# A nanobody against a CASTOR ACT domain-containing protein

The starting design is a 124-residue nanobody (VHH) modelled on a CASTOR ACT domain-containing protein, whose sequence here may cover a single domain. Every structure is a model, and every gain, loss or unchanged result is a computational estimate rather than a measurement. Residues are numbered sequentially along each chain, without an antibody scheme.

Target: MQLKNYFKNGKAYVWPETFAYIKAKEIDPNAFANIVDNDEVTIIIDQTKYDKKNVIEVMKDWKIITLDIKFPITTCGVTAIIATALAKEKIPIMPIASYTRDHFLIRSKYINKAVKVFNKLGIKTEK

Starting design: QVQLVESGGGLVQAGGSLTLSCVASGRTSSINAMGWFRQAPGKEREFVAAISRLGSVTNYADSVKGRFTISRDDAKNTVYLQMNSLKPEETAVYYCAARRGYSLRLRPEDVDYWGQGTQVTVSS

Predicted starting complex, target first:
């Protein structure tokens, strides 16, 4: 299946919040995402709304672009195409996925440039 | 710009039911949560319920859990609040709310767009 057909019929959007990326003592049910693996709890949350007592380490000033496109589970190369395009512009990213959507964490200073990259890929991106 | 138009308010006896509707129009593609607040006379606007863009995640105020149900019809950009077993203290103006942010745990200051409100009166 040609990925560019999915891109032109889909959208991406930038969440209005600025996020903190936190190594935490425990999950926060108000977080955008909680990642609990064997070694740590990671929280992605509005940086104005986290409990400082829960923080082990924090990196502030992240934005999230969500790719609002439904792909068949057999689709290959979505993250690779987007990550490659952003890397060519020297934009570091951290990708994460929920069950039906892809999210890209991008430092606040790069968000406008990243939106241009998404648009150049044919993904209509709204801020 | 997003406009929110509520309907379905009215007078109902205690123990009765009402369904509120809120239709969103305009630049709705940026709306990631919709919900309801209410304001009783002399009180602050308080959260009632919220629902995510796709309808799969909901949040309710503790006082309405089990009696109120929020739902949405994505094709119509419409959110519904089914209110069952209504109590006199739930008399209030009910406001549709919409926001661009991800959280369903809303305060009034988190809301980006408000409707004009619809009166619900629950008589004893």
């Amino acid at each position: 299946m040609q990925l560019k057909n999915y891109f032109k019929n889909g959208k991406a959007y930038v969440w209005p919040e600025t996020f903190a990326y936190i190594k935490a003592k425990e999950i926060d049910p108000n977080a955008f995402a909680n990642i609990v693996d064997n070694d740590e709890v990671t929280i992605i949350i509005d940086q104005t709304k986290y409990d400082k007592k829960n923080v082990i380490e924090v990196m502030k000033d992240w934005k999230i672009i969500t790719l609002d496109i439904k792909f068949p589970i057999t689709t290959c190369g979505v993250t690779a195409i987007i990550a490659t395009a952003l890397a060519k512009e020297k934009i570091p990213i951290m990708p994460i996925a929920s069950y039906t959507r892809d999210h890209f964490l991008i430092r606040s200073k790069y968000i406008n440039k990243a939106v241009k990259v998404f648009n150049k890929l044919g993904i209509k991106t709204e801020k | 710009q997003v406009q929110l138009v509520e309907s379905g308010g009215g007078l109902v006896q205690a123990g009765g039911s009402l369904t509120l509707s809120c239709v969103a129009s305009g630049r709705t593609s940026s709306i990631n949560a919709m919900g309801w607040f209410r304001q009783a006379p002399g009180k602050e606007r308080e959260f009632v319920a919220a629902i995510s863009r796709l309808g799969s995640v909901t949040n309710y105020a503790d006082s309405v859990k089990g009696r109120f149900t929020i739902s949405r019809d994505d094709a119509k950009n419409t959110v519904y609040l089914q209110m069952n077993s209504l109590k006199p203290e739930e008399t209030a103006v009910y406001y549709c709310a919409a926001r661009r942010g991800y959280s369903l745990r809303l305060r009034p200051e988190d809301v980006d767009y408000w409707g004009q409100g619809t009166q619900v009166t629950v008589s004893s």

The binder sits across strands and loops of the target. In CDR1, S29 hydrogen-bonds to target E126 and N32 rests against target W15. In CDR2, R53 lies on target Y13 and forms a salt bridge with D68, close to the target's positive R101.

In CDR3, R100 leans on target P16, while Y102 touches target W15, E17, F19, A31 and F32 and hydrogen-bonds to the backbone of E17, N30 and D46. Binder R105 also hydrogen-bonds to target N30. Binder R99 and D110 form salt bridges with target E17 and K49, respectively, and binder R99 and R107 lie near the like-charged K49.

Each mutant is built from the current lead, initially this design, and compared with it.

## CDR3 and the target surface around W15

R100N+P108E is expected to be a much weaker binder. Originally R100 lies against target P16 and P108 makes no lasting contact, but the mutant cannot be placed reliably. Asparagine may be too short to replace arginine's long aliphatic stem, though losing the proline could also alter the loop.

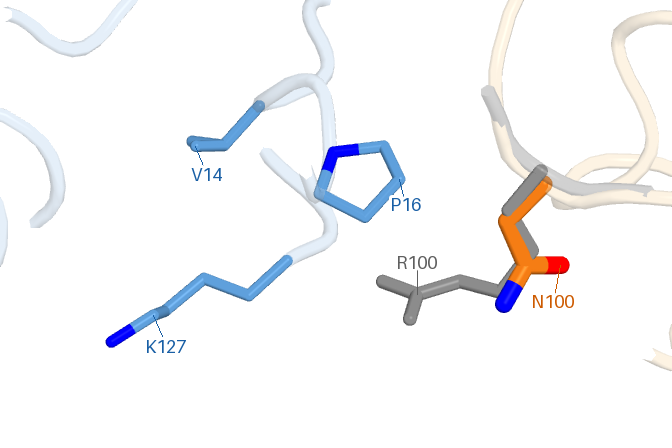
R100N laid onto the earlier pose near target V14, P16 and K127, with the old side chain gray, the new one orange and target residues blue, as in all close-ups. Throughout, dashed lines are the polar contacts of just the one model drawn; the discussion ignores those that don't recur across predictions.

S30R+Y102L is also expected to bind far more weakly. No dependable arrangement of the complex emerges. Binder S30 has no steady partner to lose, so suspicion falls on leucine, which lacks the flat ring and hydroxyl that Y102 presents to the target's aromatic patch.

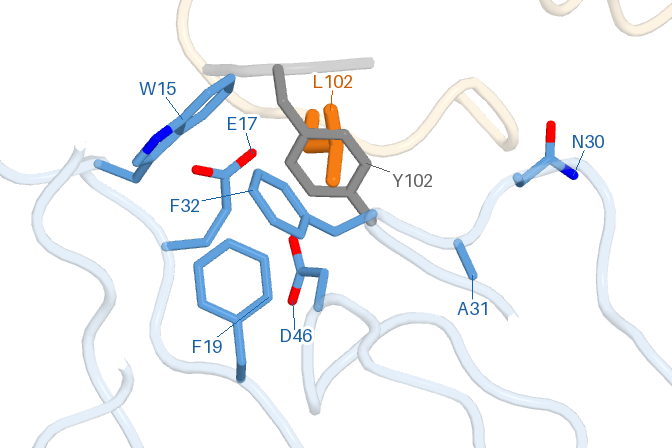
Y102L among target W15, E17, F19, A31 and F32.

With R100W+G101A, a much weaker binder is expected, and the binding mode becomes uncertain. Tryptophan replaces a flexible chain on target P16 with a rigid ring. Binder G101 only grazes target W15, P16 and E17, yet even a methyl group might crowd them. The two effects cannot be separated.

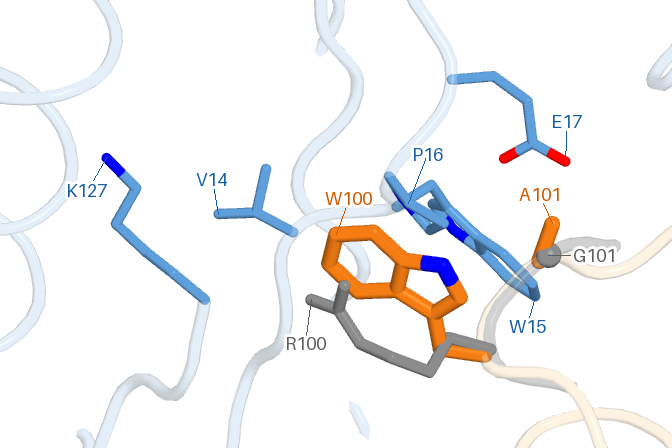
R100W+G101A laid onto the earlier pose beside target W15, P16 and E17.

R100V alone is expected to weaken binding greatly. The model no longer settles on a pose, and this time the loss belongs to position 100. A hydrophobic side chain is evidently not enough beside target P16, and arginine's reach or charge may be needed.

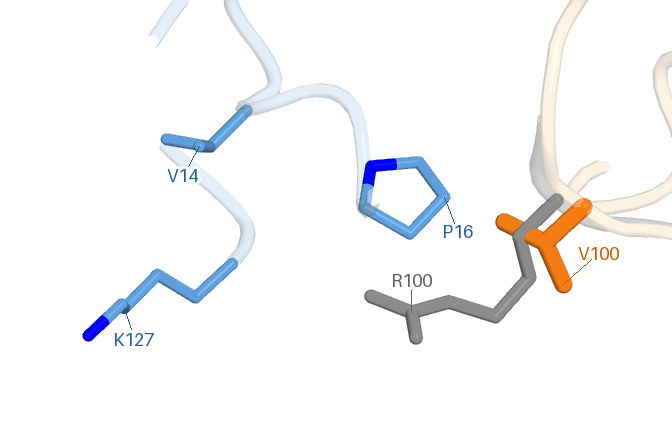
R100V near target V14, P16 and K127.

R99L+R105Y is expected to bind about as well as the current lead. L99 gives up both the salt bridge to target E17 and the proximity to K49, while Y105 still touches target N30 without the hydrogen bond. Either these polar contacts contribute little or the losses and gains cancel. The pair is not kept.

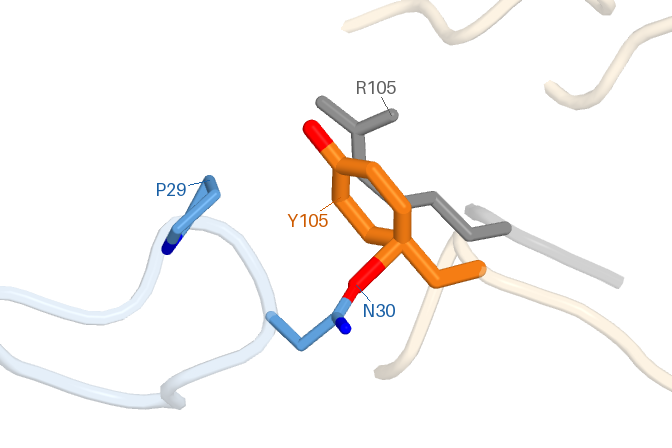
R105Y beside target P29 and N30.

S103P is expected to make a far weaker binder. Serine only brushes target E17, so lost contacts do not explain why the mutant finds no reliable placement. Proline restricts the backbone and removes its amide hydrogen, which may distort the loop next to binder Y102.

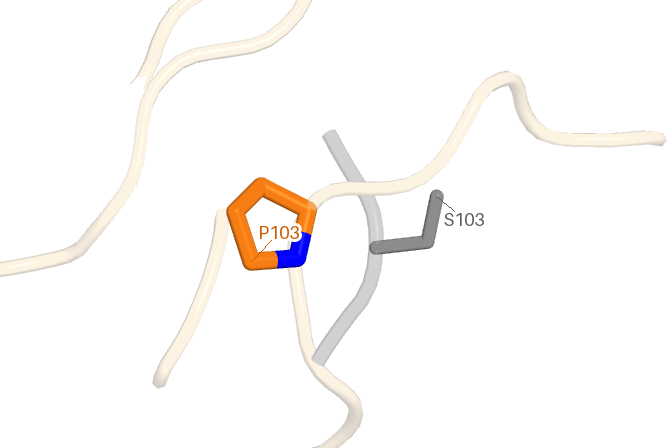
S103P, with no target residue close enough to be drawn.

For Y102H+D110T, the expectation is a much weaker binder. The pose is unresolved. Histidine offers a smaller, more polar ring to target W15, F19 and F32, and threonine cannot keep the salt bridge from D110 to target K49. Either could contribute.

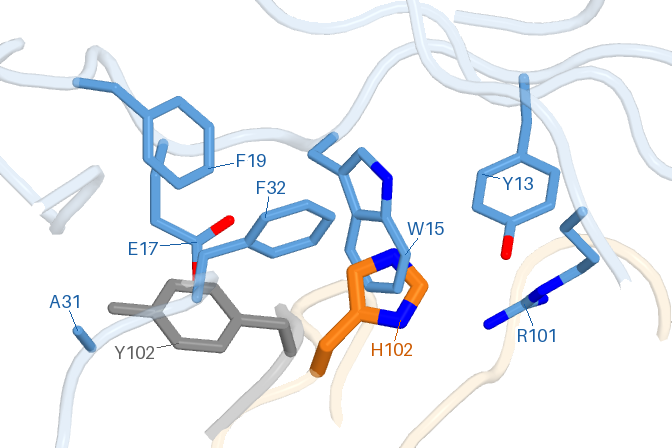
Y102H laid onto the earlier pose near target W15, E17, F19 and F32.

## CDR1, CDR3 and the surfaces at Y13 and K49

S29Y+N32Y is expected to be a stronger binder. The hydrogen bond to target E126 and the contact with target W15 both disappear, and neither tyrosine engages the target steadily. Instead, binder I31 now rests on target Y13. The tyrosines may reposition CDR1, but the contacts explain little of the gain. This mutant becomes the current lead.

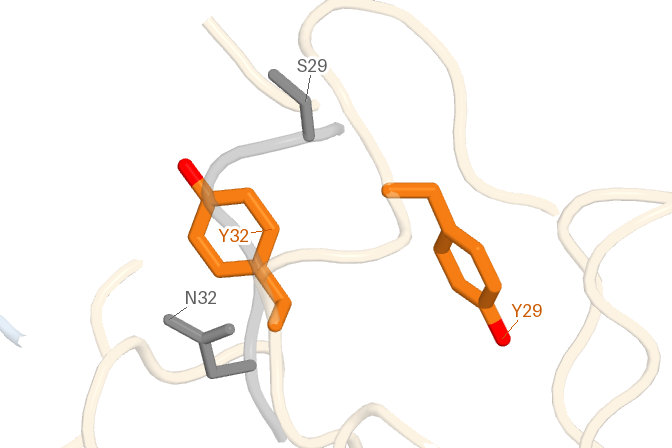
S29Y+N32Y, with the old binder laid onto the new pose and no target residue close enough to be drawn.

I31W+S103D is expected to yield a stronger binder. Where isoleucine meets only target Y13, the broad indole of W31 extends across K11, Y13 and D68. Position 103 goes from skimming target E17 to a salt bridge with K49, while binder R105 replaces R107 as the like charge near that lysine. Wider coverage and complementary charge could both help, and both substitutions are carried forward.

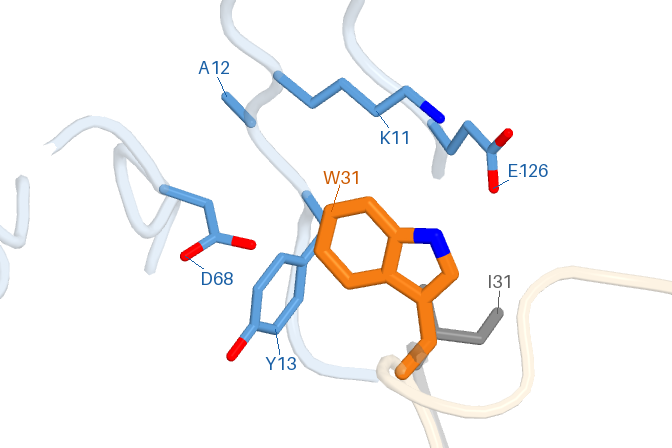
I31W against target K11, Y13 and D68.

## The CDR3 tip and its neighbours in CDR1 and CDR2

L54E+Y102R is expected to be a much weaker binder. In the current lead, L54 touches target R101, and Y102 now also lies against target D46, keeping its hydrogen bonds to the E17 and D46 backbone. The mutant has no trustworthy pose. Glutamate might seem to suit R101, but any benefit is probably outweighed by putting a charge into the aromatic patch.

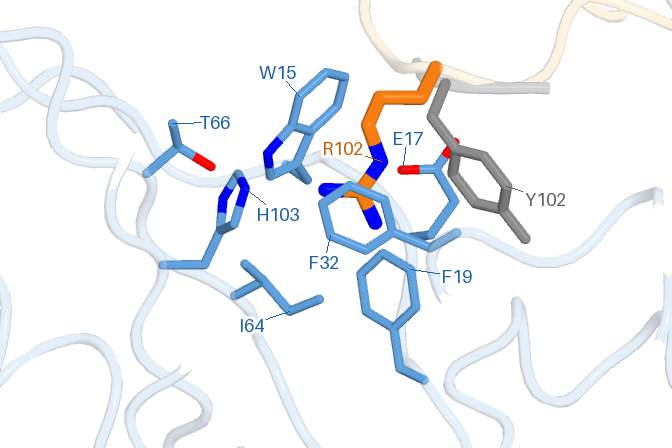
Y102R laid onto the earlier pose near target W15, E17, F19 and F32.

A far weaker binder is likewise expected from R100K+Y102K. Its position on the target is undetermined. R100 in the current lead contacts target Y13 and P16 and hydrogen-bonds to the V14 backbone. Lysine keeps the charge without the flat guanidinium group, but the simultaneous loss of the Y102 ring prevents judging it alone.

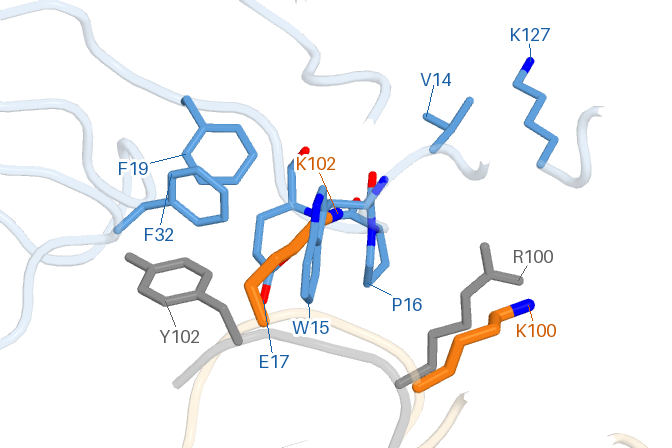
R100K+Y102K laid onto the earlier pose near target V14, W15, P16 and F19.

G101K+D103R is expected to bind much more weakly. No convincing complex forms in the model. Lysine adds bulk where glycine passes target W15, P16 and E17, and arginine replaces the salt bridge to target K49 with a potential repulsion.

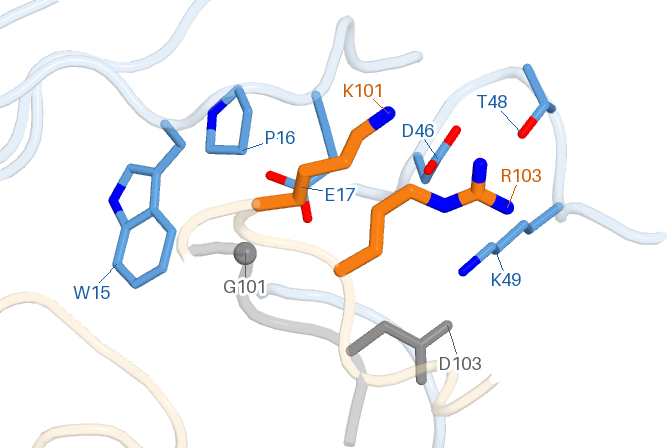
G101K+D103R laid onto the earlier pose near target P16, E17 and K49.

W31S+R53N is expected to be a weaker binder. S31 makes only glancing contact with target Y13 and E126, in place of tryptophan's spread over K11, Y13 and D68. N53 retains a hydrogen bond to target Y13 but loses arginine's packing against Y13 and W15, its salt bridge to D68 and its proximity to R101. Both side chains shrink, so reduced coverage is a plausible cause.

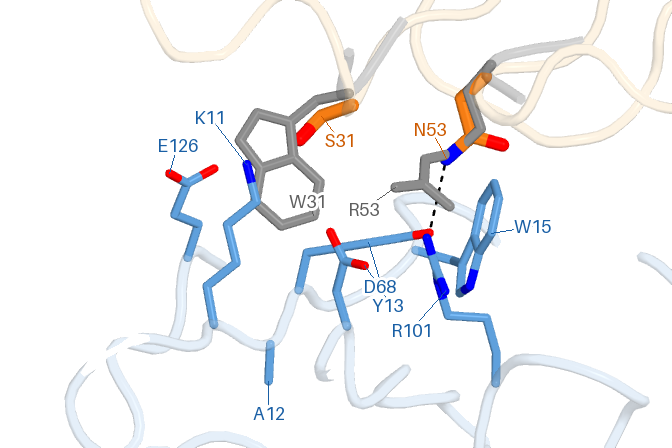
W31S+R53N facing target K11, Y13, W15 and D68.

G101Y+Y102P is expected to give a far weaker binder. The docking geometry becomes unreliable. Moving the tyrosine one position earlier apparently cannot recreate its fit against target W15, F19 and F32, and proline also constrains the loop tip.

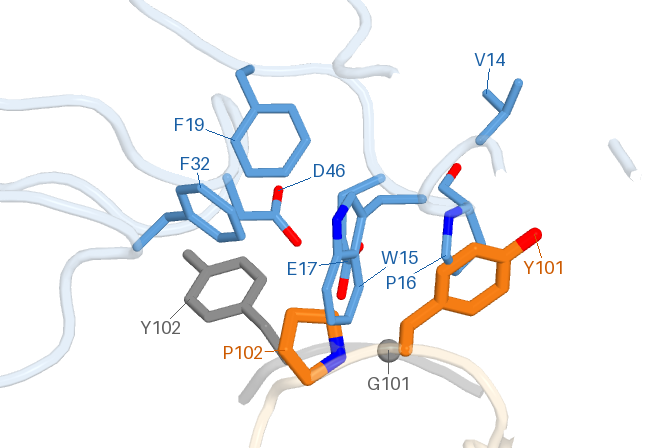
G101Y+Y102P laid onto the earlier pose near target W15, P16, F19 and F32.

With G101N+Y102R, binding is again expected to be much weaker. The model cannot locate the binder with confidence. Arginine displaces the well-connected Y102 ring and asparagine adds a side chain beside target P16. Since G101 is never changed alone, its own importance stays uncertain.

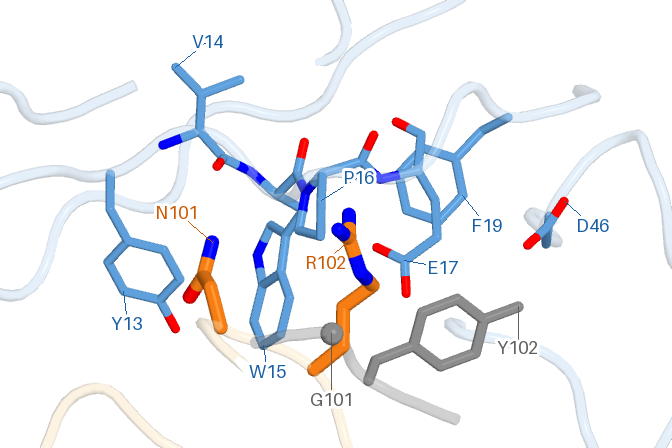
G101N+Y102R laid onto the earlier pose near target W15, P16, E17 and F19.

L54F+R100V is expected to be a much weaker binder. F54 expands leucine's contact with target R101 to include W15, T66 and D68. V100 still touches target P16, but loses Y13 and the hydrogen bond to the V14 backbone. Elsewhere, binder R53 parts from target D68 and R101, and binder R105 leaves target K49 and hydrogen-bonds to N30. Given its earlier result alone, R100V is the likelier cause.

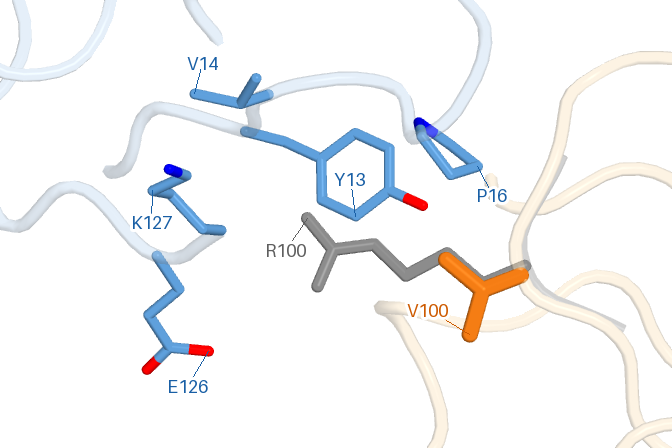
R100V near target Y13, V14 and P16.

Y102F is expected to produce a weaker binder. Phenylalanine preserves the ring contacts and the backbone hydrogen bond to target E17, but cannot bond to the D46 backbone. A new backbone hydrogen bond from binder W31 to target Y13 does not compensate. This suggests that the hydroxyl matters, while the ring is enough to hold the pose.

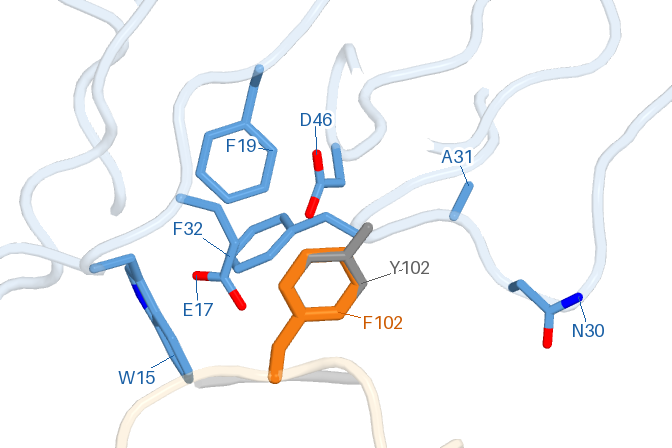
Y102F among target W15, F19, F32 and D46.

R53Y is expected to be a stronger binder. Tyrosine keeps the contact with target W15 while giving up arginine's interactions with Y13 and its salt bridge to D68. It also removes a positive charge beside target R101. Meanwhile, binder W31 reaches target T66 and binder R100 gains a backbone hydrogen bond to target Y13. Less repulsion and a closer fit nearby may outweigh the lost salt bridge. The substitution is kept.

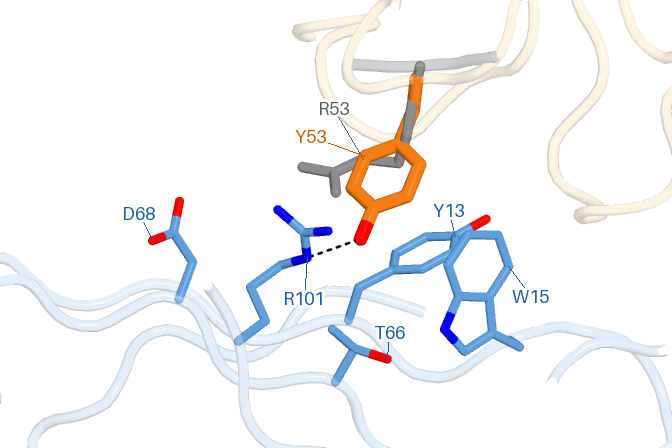
R53Y near target Y13, W15, D68 and R101.

## The resulting complex

The best design carries S29Y+I31W+N32Y+R53Y+S103D. It is expected to be a far stronger binder than the starting design, and its interface is predicted with confidence.

Final design: QVQLVESGGGLVQAGGSLTLSCVASGRTYSWYAMGWFRQAPGKEREFVAAISYLGSVTNYADSVKGRFTISRDDAKNTVYLQMNSLKPEETAVYYCAARRGYDLRLRPEDVDYWGQGTQVTVSS

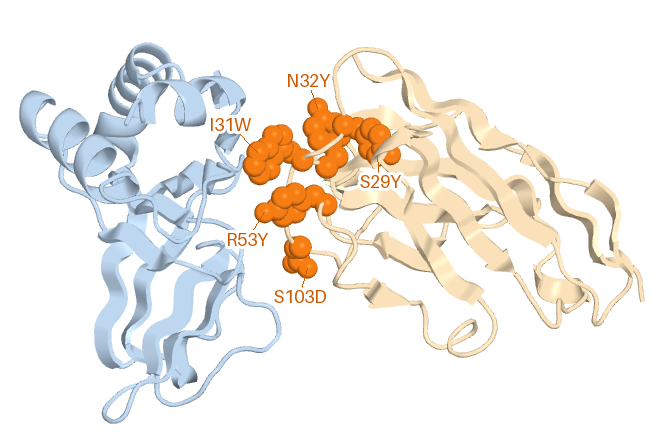
The whole final complex, with the target pale blue, the binder pale orange and side chains that differ from the start as orange spheres.

## What this target wants

The predictions favor tyrosine at binder position 102, with its ring against target W15, F19 and F32 and its hydroxyl reaching the D46 backbone. They also favor arginine at 100, alongside target P16. Every mutant altering either position is expected to bind more weakly. Glycine is the cautious choice at 101.

Around this core, the models favor a large aromatic residue at binder 31 to cover target K11, A12, Y13, T66 and D68, tyrosine over arginine at 53 against target W15, and aspartate at 103 facing target K49. The evidence for 31 and 103 comes from paired substitutions, as does that for the tyrosines at 29 and 32, which may act indirectly. Binder positions 99 and 105 appear more tolerant.

The predictions argue against proline at 103, valine at 100 and replacing the ring at 102. Positive charges facing target K49 or R101 also look best avoided, and a salt bridge alone is no reason to keep a residue.